The starting design is an 81-residue minibinder that lies against a putative bacterial pre-16S rRNA nuclease, making contact through its first and third helices.

Target sequence: MRILALDFGEKRIGAAVSDPLGFTAQGLETIENKGKQNVFQALKELCRETNAEEMVIGLPVNMNGTVGPKAKQVLDLVPELQKELGIPVSTWDERLSSRQALRLMIEEGLSRVKQKKQSDQLAAMIILQGYLESKRPKK

Starting design: NNNDEDKAIQHMLTFISIKYSYRRALQLTEQEYAGSKRVIRRARRIFRKGVRGLRRAKNVEELKAVNIQFIADLARLLAEQ

Computed backbone of the complex, before any changes:
């Protein structure tokens, strides 16, 4: 069972996929956001290609935990995606994922100017990793 | 837009994401098995082997092959406990 994760942005959507056992998260190429219909079609294709059975979307709440316009947009998308894809769609709090993605890029020596474009993919991976950890069985 | 440059960037980002995931898997295993030095040593060996393989990989397909082996090694370790 594979899980897909998304980091929705105005121009780009970051994506990541799990291994079938849920131990690892792998970043995927970003999807250009050319409108809802094009995005939904790209996501249907990605689900088919990866054989994903679940999707998680980063929830970009404000740092104080309140729901701003971006988080509301994501929450409105969840039921539409679930209907279109026919798989469960949930959200995951992403307040720390962008900071962690930036920190990771700096540690690996990537330039600061290009880091925003590249961080969407890493942010999606970090969202997925956190979600996988939350699903890991506990004693 | 250079196709070779785009492939190199995607390779780097894939490497970074997989390596991060290996680090998290190791940290979780160390937390879960804190009382077993043997399990922790094996988990660390699996992690180091995995990262070494990622560094030697020349393309995304080789990165995927390393990841398949890492997942198998970790799954075997955890199943034995």
């Amino acid at each position: 069972m594979r899980i897909l994760a998304l980091d929705f942005g105005e121009k780009r959507i970051g994506a990541a996929v799990s291994d079938p056992l849920g131990f690892t998260a792998q970043g995927l190429e970003t999807i250009e956001n050319k409108g809802k219909q094009n995005v939904f079609q790209a996501l249907k294709e990605l689900c088919r290609e990866t054989n994903a059975e679940e999707m998680v979307i980063g929830l970009p709440v404000n740092m104080n935990g309140t729901v701003g316009p971006k988080a509301k947009q994501v929450l409105d998308l969840v039921p539409e995606l679930q209907k279109e894809l026919g798989i469960p769609v949930s959200t995951w709090d992403e307040r720390l994922s962008s900071r962690q993605a930036l920190r990771l890029m700096i540690e690996e020596g990537l330039s600061r100017v290009k880091q925003k474009k590249q961080s969407d993919q890493l942010a999606a991976m970090i969202i997925l990793q956190g979600y996988l950890e939350s699903k890991r069985p506990k004693k | 837009n250079n196709n070779d440059e785009d492939k190199a960037i995607q390779h780097m980002l894939t490497f970074i994401s997989i390596k991060y995931s290996y680090r998290r898997a190791l940290q979780l295993t160390e937390q879960e098995y804190a009382g077993s030095k043997r399990v922790i040593r094996r988990a660390r060996r699996i992690f180091r082997k995995g990262v070494r393989g990622l560094r030697r990989a020349k393309n995304v397909e080789e990165l995927k092959a390393v990841n398949i082996q890492f997942i198998a090694d970790l799954a075997r370790l955890l199943a034995e406990q």

The binder's first helix runs along target Leu104, Leu122, Met125 and Ile126, with salt bridges to either side of this hydrophobic patch. Its third helix covers the target loop carrying Leu21, Phe23 and Thr24. All structures and outcomes here are computed, and none is measured. Each candidate is made from, and compared with, the working design, the best one so far.

Binder Phe15 grazes target Glu108, Lys19 forms a salt bridge with it, and Leu28 rests against target Glu133 and Arg136. Does F15W+K19A+L28M weaken or strengthen binding?

Prediction: It weakens it greatly. Met28 keeps leucine's partners, but Trp15 and Ala19 find no lasting contact. Losing the charge pair may contribute.

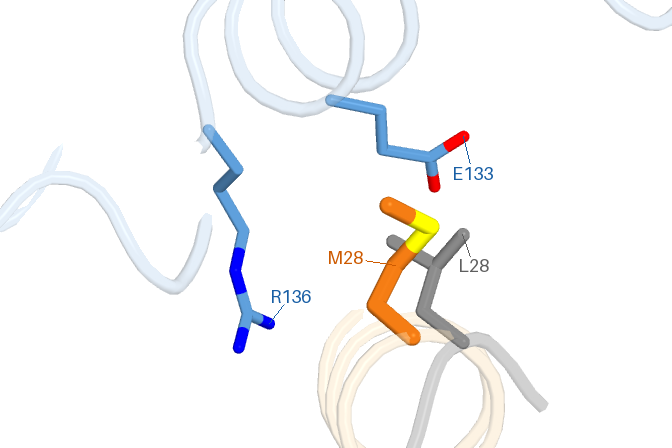
L28M beside target Glu133 and Arg136, with the old side chain gray, the new one orange and target residues blue. Each close-up shows one of several predicted models, with close polar atoms joined by dashes; a bond that most other predictions lack is treated as absent in the text.

Binder Lys19 pairs with target Glu108, and Phe70 lies against target Thr24. If we swap in K19A+F70W, does the binder hold on any differently?

Prediction: Yes, it loses much of its hold. The larger Trp70 gains no new partner, and the salt bridge disappears again, making K19A a suspect, though it is never tested alone.

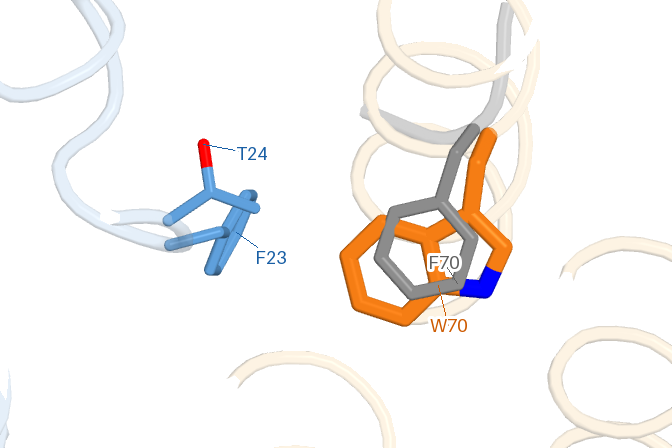
F70W beside target Phe23 and Thr24.

Binder Met12 just reaches target Leu110, while Leu28 meets target Glu133 and Arg136. What's the verdict on M12R+L28Y?

Prediction: Favourable: binding improves. Arg12 lies along target Leu110 and hydrogen-bonds to the backbone of Glu108 and Gly109. Tyr28 stays against target Arg136 and bonds to the backbone of Pro137. Both add polar tips that leucine and methionine lack, a plausible source of the gain. The working design adopts both changes.

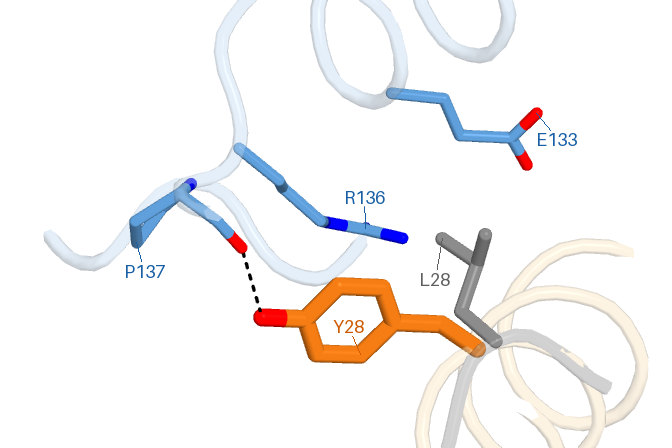
L28Y with target Glu133, Arg136 and Pro137.

In the third helix, binder Asn67 hydrogen-bonds to target Thr24, and Ile71 touches target Asp19 and Leu21. Is N67Y+I71Y a stronger binder than the working design?

Prediction: No, much weaker. The binder shifts, with Tyr67 bonding to target Gln129, Glu133 and Arg136, and Tyr71 only brushing Glu133. Two large rings may not fit against the loop.

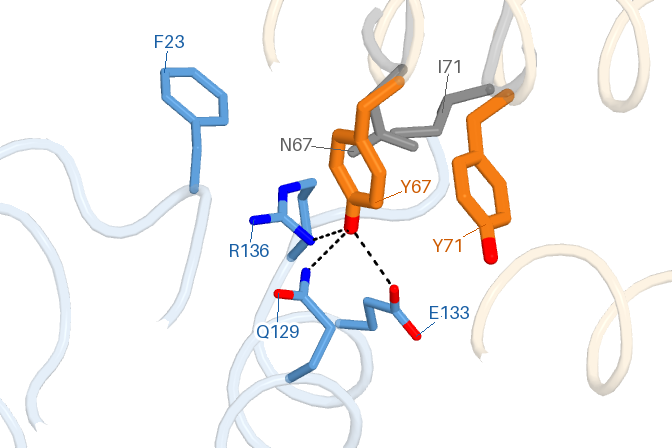
N67Y+I71Y near target Phe23, Gln129, Glu133 and Arg136, with the old binder overlaid on the new pose.

Binder Tyr20 sits among target Leu104, Met125, Ile126 and Gln129, Tyr22 meets target Thr24, and Ala75 skims target Leu21 and Phe23. What's the binding outcome of Y20F+Y22F+A75Y?

Prediction: A large reduction. Both phenylalanines keep the tyrosines' partners despite lacking hydroxyls, and Tyr75 settles against target Leu21. The contacts do not explain the drop.

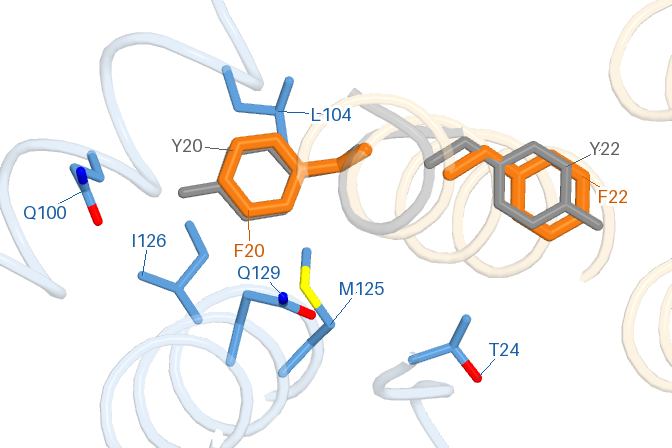
Y20F+Y22F with target Thr24, Leu104, Met125, Ile126 and Gln129.

Binder Ile16 nestles against target Leu104, Glu108 and Leu110, and Ile71 against target Asp19 and Leu21. Does I16L+I71M weaken or strengthen binding?

Prediction: It weakens it sharply. Leu16 loses target Leu104, and Met71 trades target Leu21 for Phe23. Both remain hydrophobic, so isoleucine's branched shape may matter at one or both sites.

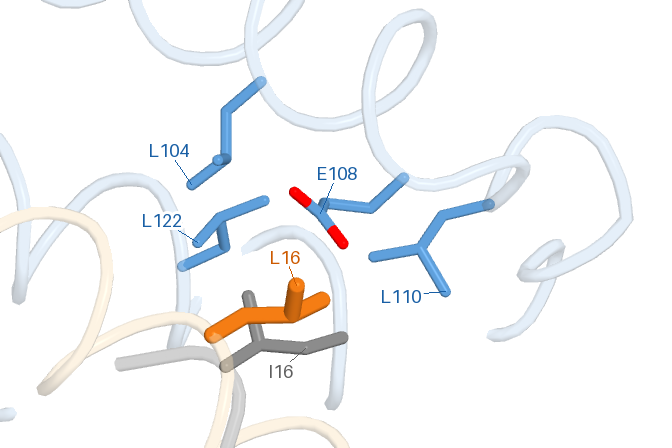
I16L among target Leu104, Glu108, Leu110 and Leu122.

Binder Leu13 touches target Gln118, Gln121 and Leu122, and Ser17 touches target Gln26 and Met125. Binder Ser21 sits by target Thr24 and hydrogen-bonds to Gln129 and the Ala25 backbone. With L13M+S17I+S21M, does the binder hold on any differently?

Prediction: Yes, it holds on far better, in a shifted pose. Met13 reaches target Met105 and Gln115, Ile17 fits among target Ala101, Met105, Leu122 and Ile126, and Met21 spans target Thr24, Ala25 and Gln129. Binder Asp6 gains a salt bridge to target Lys117, while Lys19 loses its own, so that pairing is dispensable here. Burying more nonpolar surface probably outweighs the lost polar bonds. All three changes join the working design.

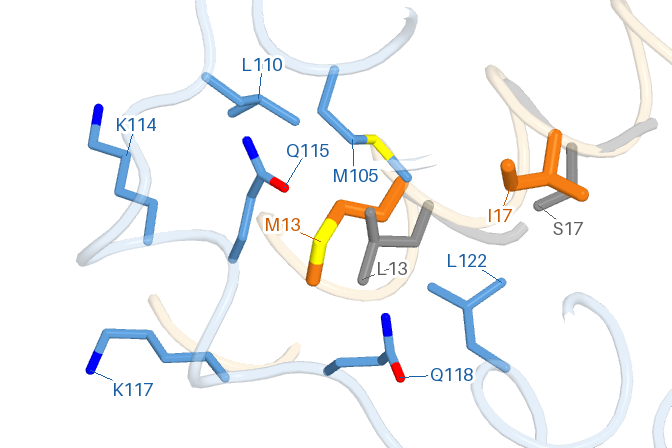
L13M+S17I near target Met105, Gln115, Gln118 and Leu122, with the old binder overlaid on the new pose.

Binder Ile16 now contacts target Leu104, Met105 and Glu108. What's the verdict on I16Y?

Prediction: Unfavourable, with weaker binding. Tyr16 reaches target Leu110 but gives up Leu104, as leucine did, and binder Asp6 loses its salt bridge. The ring seems to fit this spot less well than isoleucine.

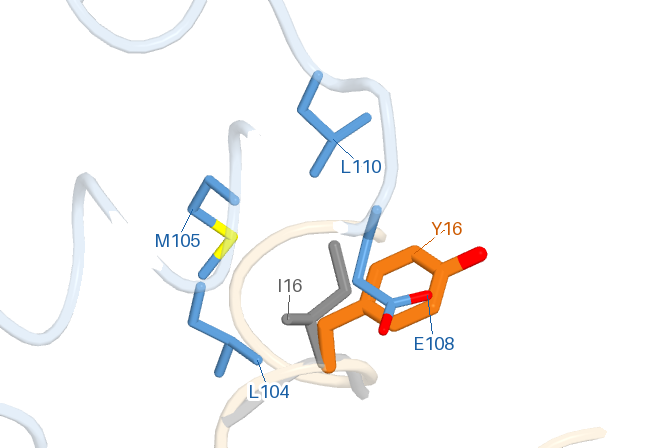
I16Y among target Leu104, Met105, Glu108 and Leu110.

Binder Tyr22 leans on target Thr24, Arg24 forms a salt bridge with target Glu133, and Leu74 touches target Phe23. Is Y22W+R24K+L74H a stronger binder than the working design?

Prediction: No, weaker. Trp22 hardly reaches target Thr24, Lys24 meets Glu133 without the salt bridge, and the more polar His74 stays against Phe23. Any of these could contribute; keeping a positive charge evidently need not preserve a charge pair.

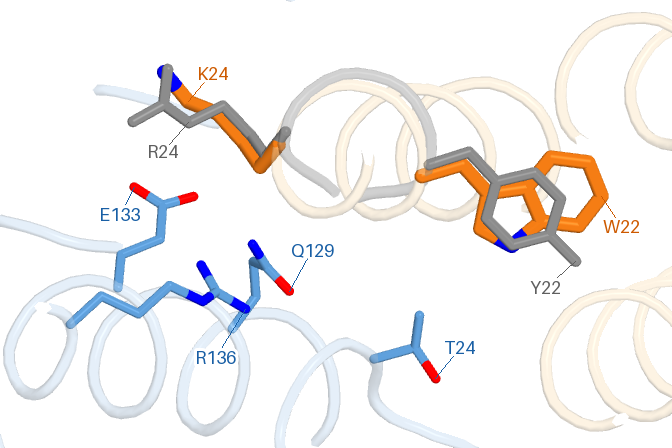
R24K+Y22W with target Thr24, Gln129, Glu133 and Arg136.

Binder Ile16 lies against target Leu104, Met105 and Glu108, Glu32 has no stable partner, and Ala75 grazes target Leu21. What's the binding outcome of I16K+E32H+A75L?

Prediction: A large reduction, with no reliable placement on the target. A charge beside target Leu104 and Met105 may be costly, though the changes cannot be separated.

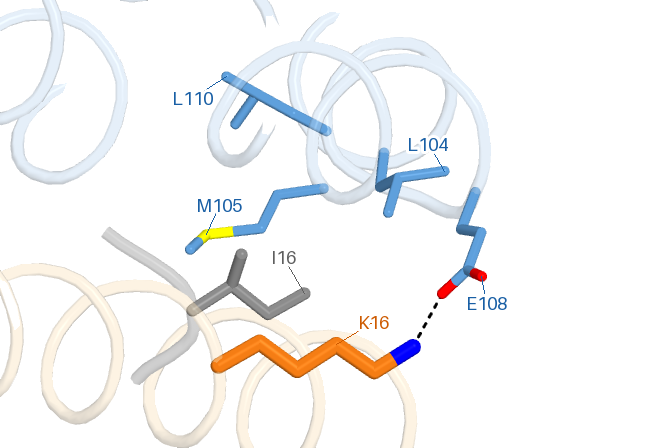
I16K beside target Leu104, Met105, Glu108 and Leu110.

In the current pose, binder Asn67 only brushes target Gln26. Does N67H weaken or strengthen binding?

Prediction: It strengthens it. His67 hydrogen-bonds to target Thr24 and rests against Gln26, while binder Lys64 gains contact with target Gln121. A compact polar ring seems to bridge a gap that asparagine leaves open. His67 enters the working design.

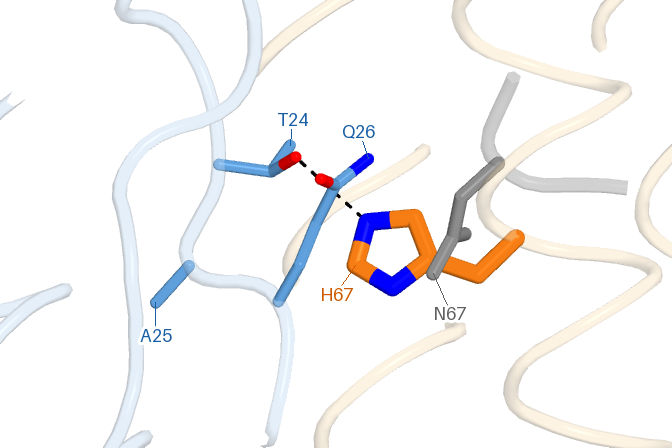
N67H with target Thr24, Ala25 and Gln26.

Binder Lys64 lies along target Gln121 and hydrogen-bonds to it. If we swap in K64L, does the binder hold on any differently?

Prediction: Yes, it loses hold. Leu64 touches target Met125 instead. Its side chain cannot hydrogen-bond, and the new hydrophobic contact apparently fails to compensate.

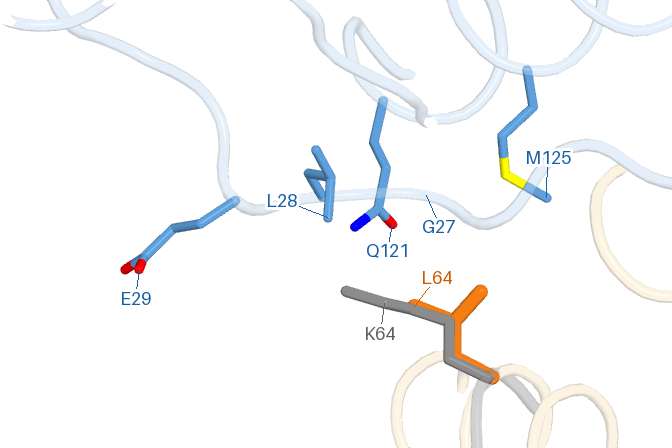
K64L near target Glu29, Gln121 and Met125.

Binder Tyr20 touches target Leu104 and bonds to Glu133, Lys64 bonds to target Gln121, and Ile71 meets target Asp19 and Leu21. What's the verdict on Y20R+K64P+I71T?

Prediction: Very unfavourable, with no dependable binding pose. The changes remove an aromatic ring, introduce proline into a helix and shrink a hydrophobic side chain, any of which might be responsible.

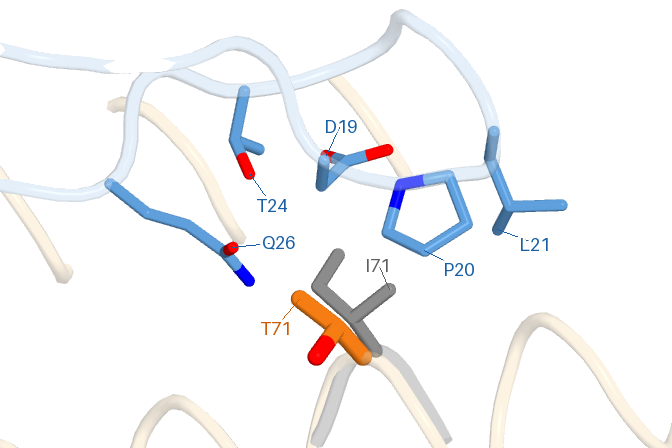
I71T near target Asp19, Pro20 and Leu21, with the candidate overlaid on the earlier pose.

Binder Ala75 sits against target Leu21. Is A75K a stronger binder than the working design?

Prediction: No, about equivalent. Lys75 touches target Pro20 as well as Leu21 but forms no salt bridge. This position appears to have room for a long, flexible side chain without rewarding it. Ala75 stays.

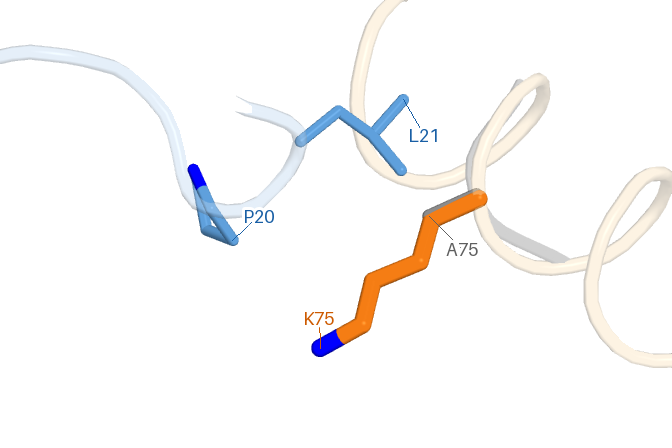
A75K beside target Pro20 and Leu21.

Binder Thr14 skims target Leu122, Tyr28 contacts target Phe23 and Arg136, and Lys64 bonds to target Gln121. What's the binding outcome of T14H+Y28D+K64F?

Prediction: A steep reduction, and the binder's position becomes uncertain. Aspartate lacks tyrosine's broad face and phenylalanine lacks lysine's hydrogen-bonding tip, so both are plausible causes, as is crowding by His14.

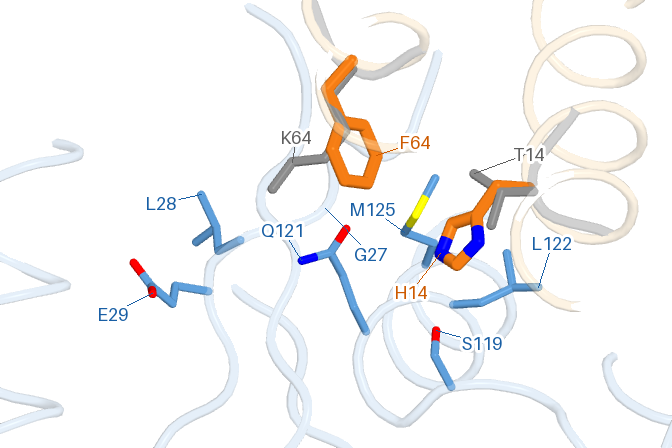
K64F+T14H near target Glu29, Gln121, Leu122 and Met125, with the candidate overlaid on the earlier pose.

Binder Ala25 touches target Phe23, and Leu78 touches both target Leu21 and Phe23. Does A25K+L78E weaken or strengthen binding?

Prediction: It weakens it greatly. The binder takes a different pose, where neither new residue keeps a target contact. Charged groups probably make poor cover for this hydrophobic loop.

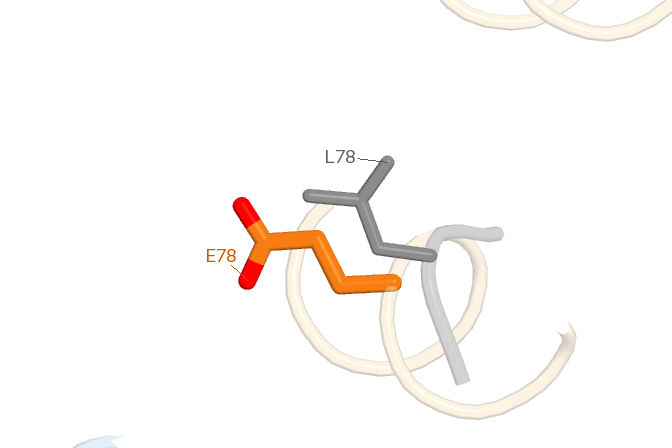
L78E, with the old binder overlaid on the new pose and no target residue close enough to draw.

Binder Met21 spans target Thr24, Ala25, Met125 and Gln129, and Lys64 bonds to target Gln121. With M21S+K64E, does the binder hold on any differently?

Prediction: Yes, it loses much of its hold, and the pose shifts. Ser21 recovers its original hydrogen bonds but misses target Met125, Glu64 bonds to target Gln26, and binder Asp6 loses its salt bridge. The new bonds seem a poor exchange for the contacts surrendered.

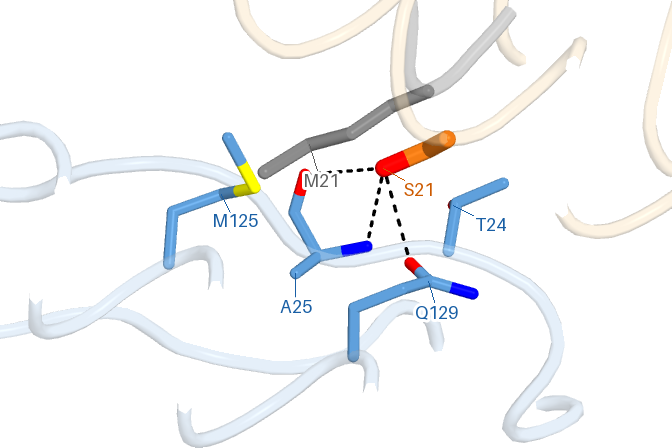
M21S among target Thr24, Ala25, Met125 and Gln129.

Binder Arg23 has no lasting target contact, while Tyr28 meets target Phe23 and Arg136. What's the verdict on R23N+Y28R?

Prediction: Strongly unfavourable, with no trustworthy arrangement of the complex. Arg28 would bring a positive charge near target Arg136, but aspartate also features in a much weaker candidate, so losing the ring may matter more. Neither change is isolated.

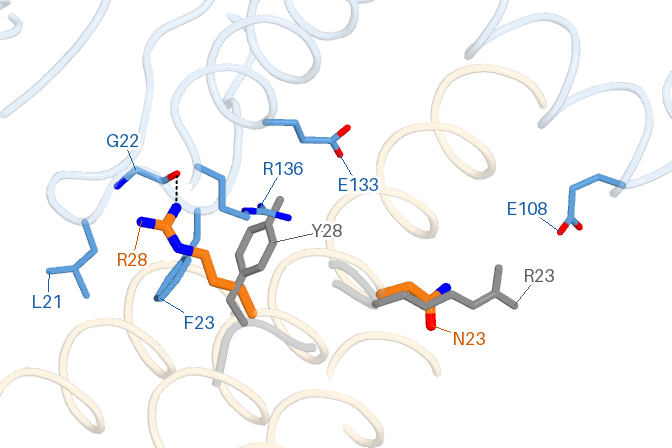
Y28R+R23N near target Phe23, Glu133 and Arg136.

Binder Ile17 is tucked against target Met105, Leu122 and Ile126. Is I17P a stronger binder than the working design?

Prediction: No, far weaker, and no convincing pose emerges. Proline lacks the backbone hydrogen a helix needs, so it probably distorts the main binding helix while also giving up isoleucine's hydrophobic reach.

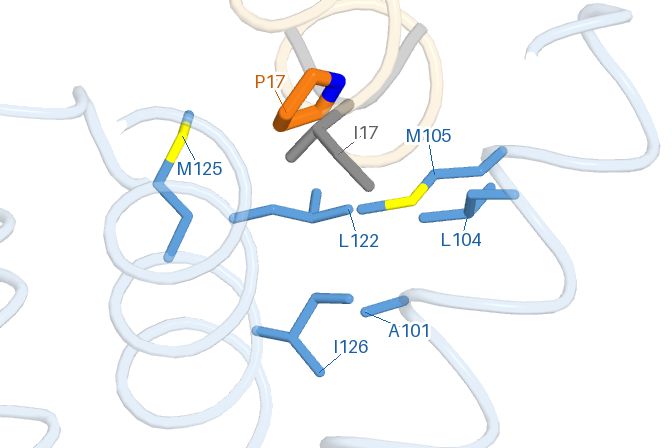
I17P among target Met105, Leu122, Met125 and Ile126.

The best design overall carries M12R+L13M+S17I+S21M+L28Y+N67H. It is predicted to bind far better than the starting design, with a confidently modelled interface.

Final design: NNNDEDKAIQHRMTFIIIKYMYRRALQYTEQEYAGSKRVIRRARRIFRKGVRGLRRAKNVEELKAVHIQFIADLARLLAEQ

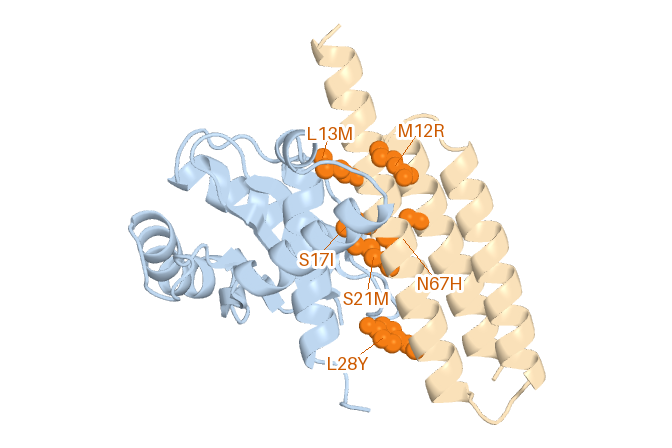
The final complex, with the target pale blue, the binder pale orange and side chains that differ from the start as orange spheres.

The predictions favour an unbroken first helix with a hydrophobic centre. Binder Met13, Ile16, Ile17 and Met21 together cover target Leu104, Met105, Leu122, Met125 and Ile126, with isoleucine preferred at position 16. A second nonpolar group, binder Ala25, Tyr28, Ile71, Leu74 and Leu78, surrounds target Leu21 and Phe23.

Around these patches, the favoured design uses polar side chains with specific partners. Binder Asp6 pairs with target Lys117, Arg12 with the Glu108 backbone, Tyr20 and Arg24 with Glu133, Lys64 with Gln121, and His67 with Thr24. Single changes support His67 and Lys64 most directly, while position 75 accepts alanine or lysine.

The predictions argue against proline at binder position 17, tyrosine at 16 and leucine at 64. More tentatively, since the evidence comes from combined changes, they disfavour charges on the hydrophobic patches, losing the ring at 28, and tyrosines at both 67 and 71.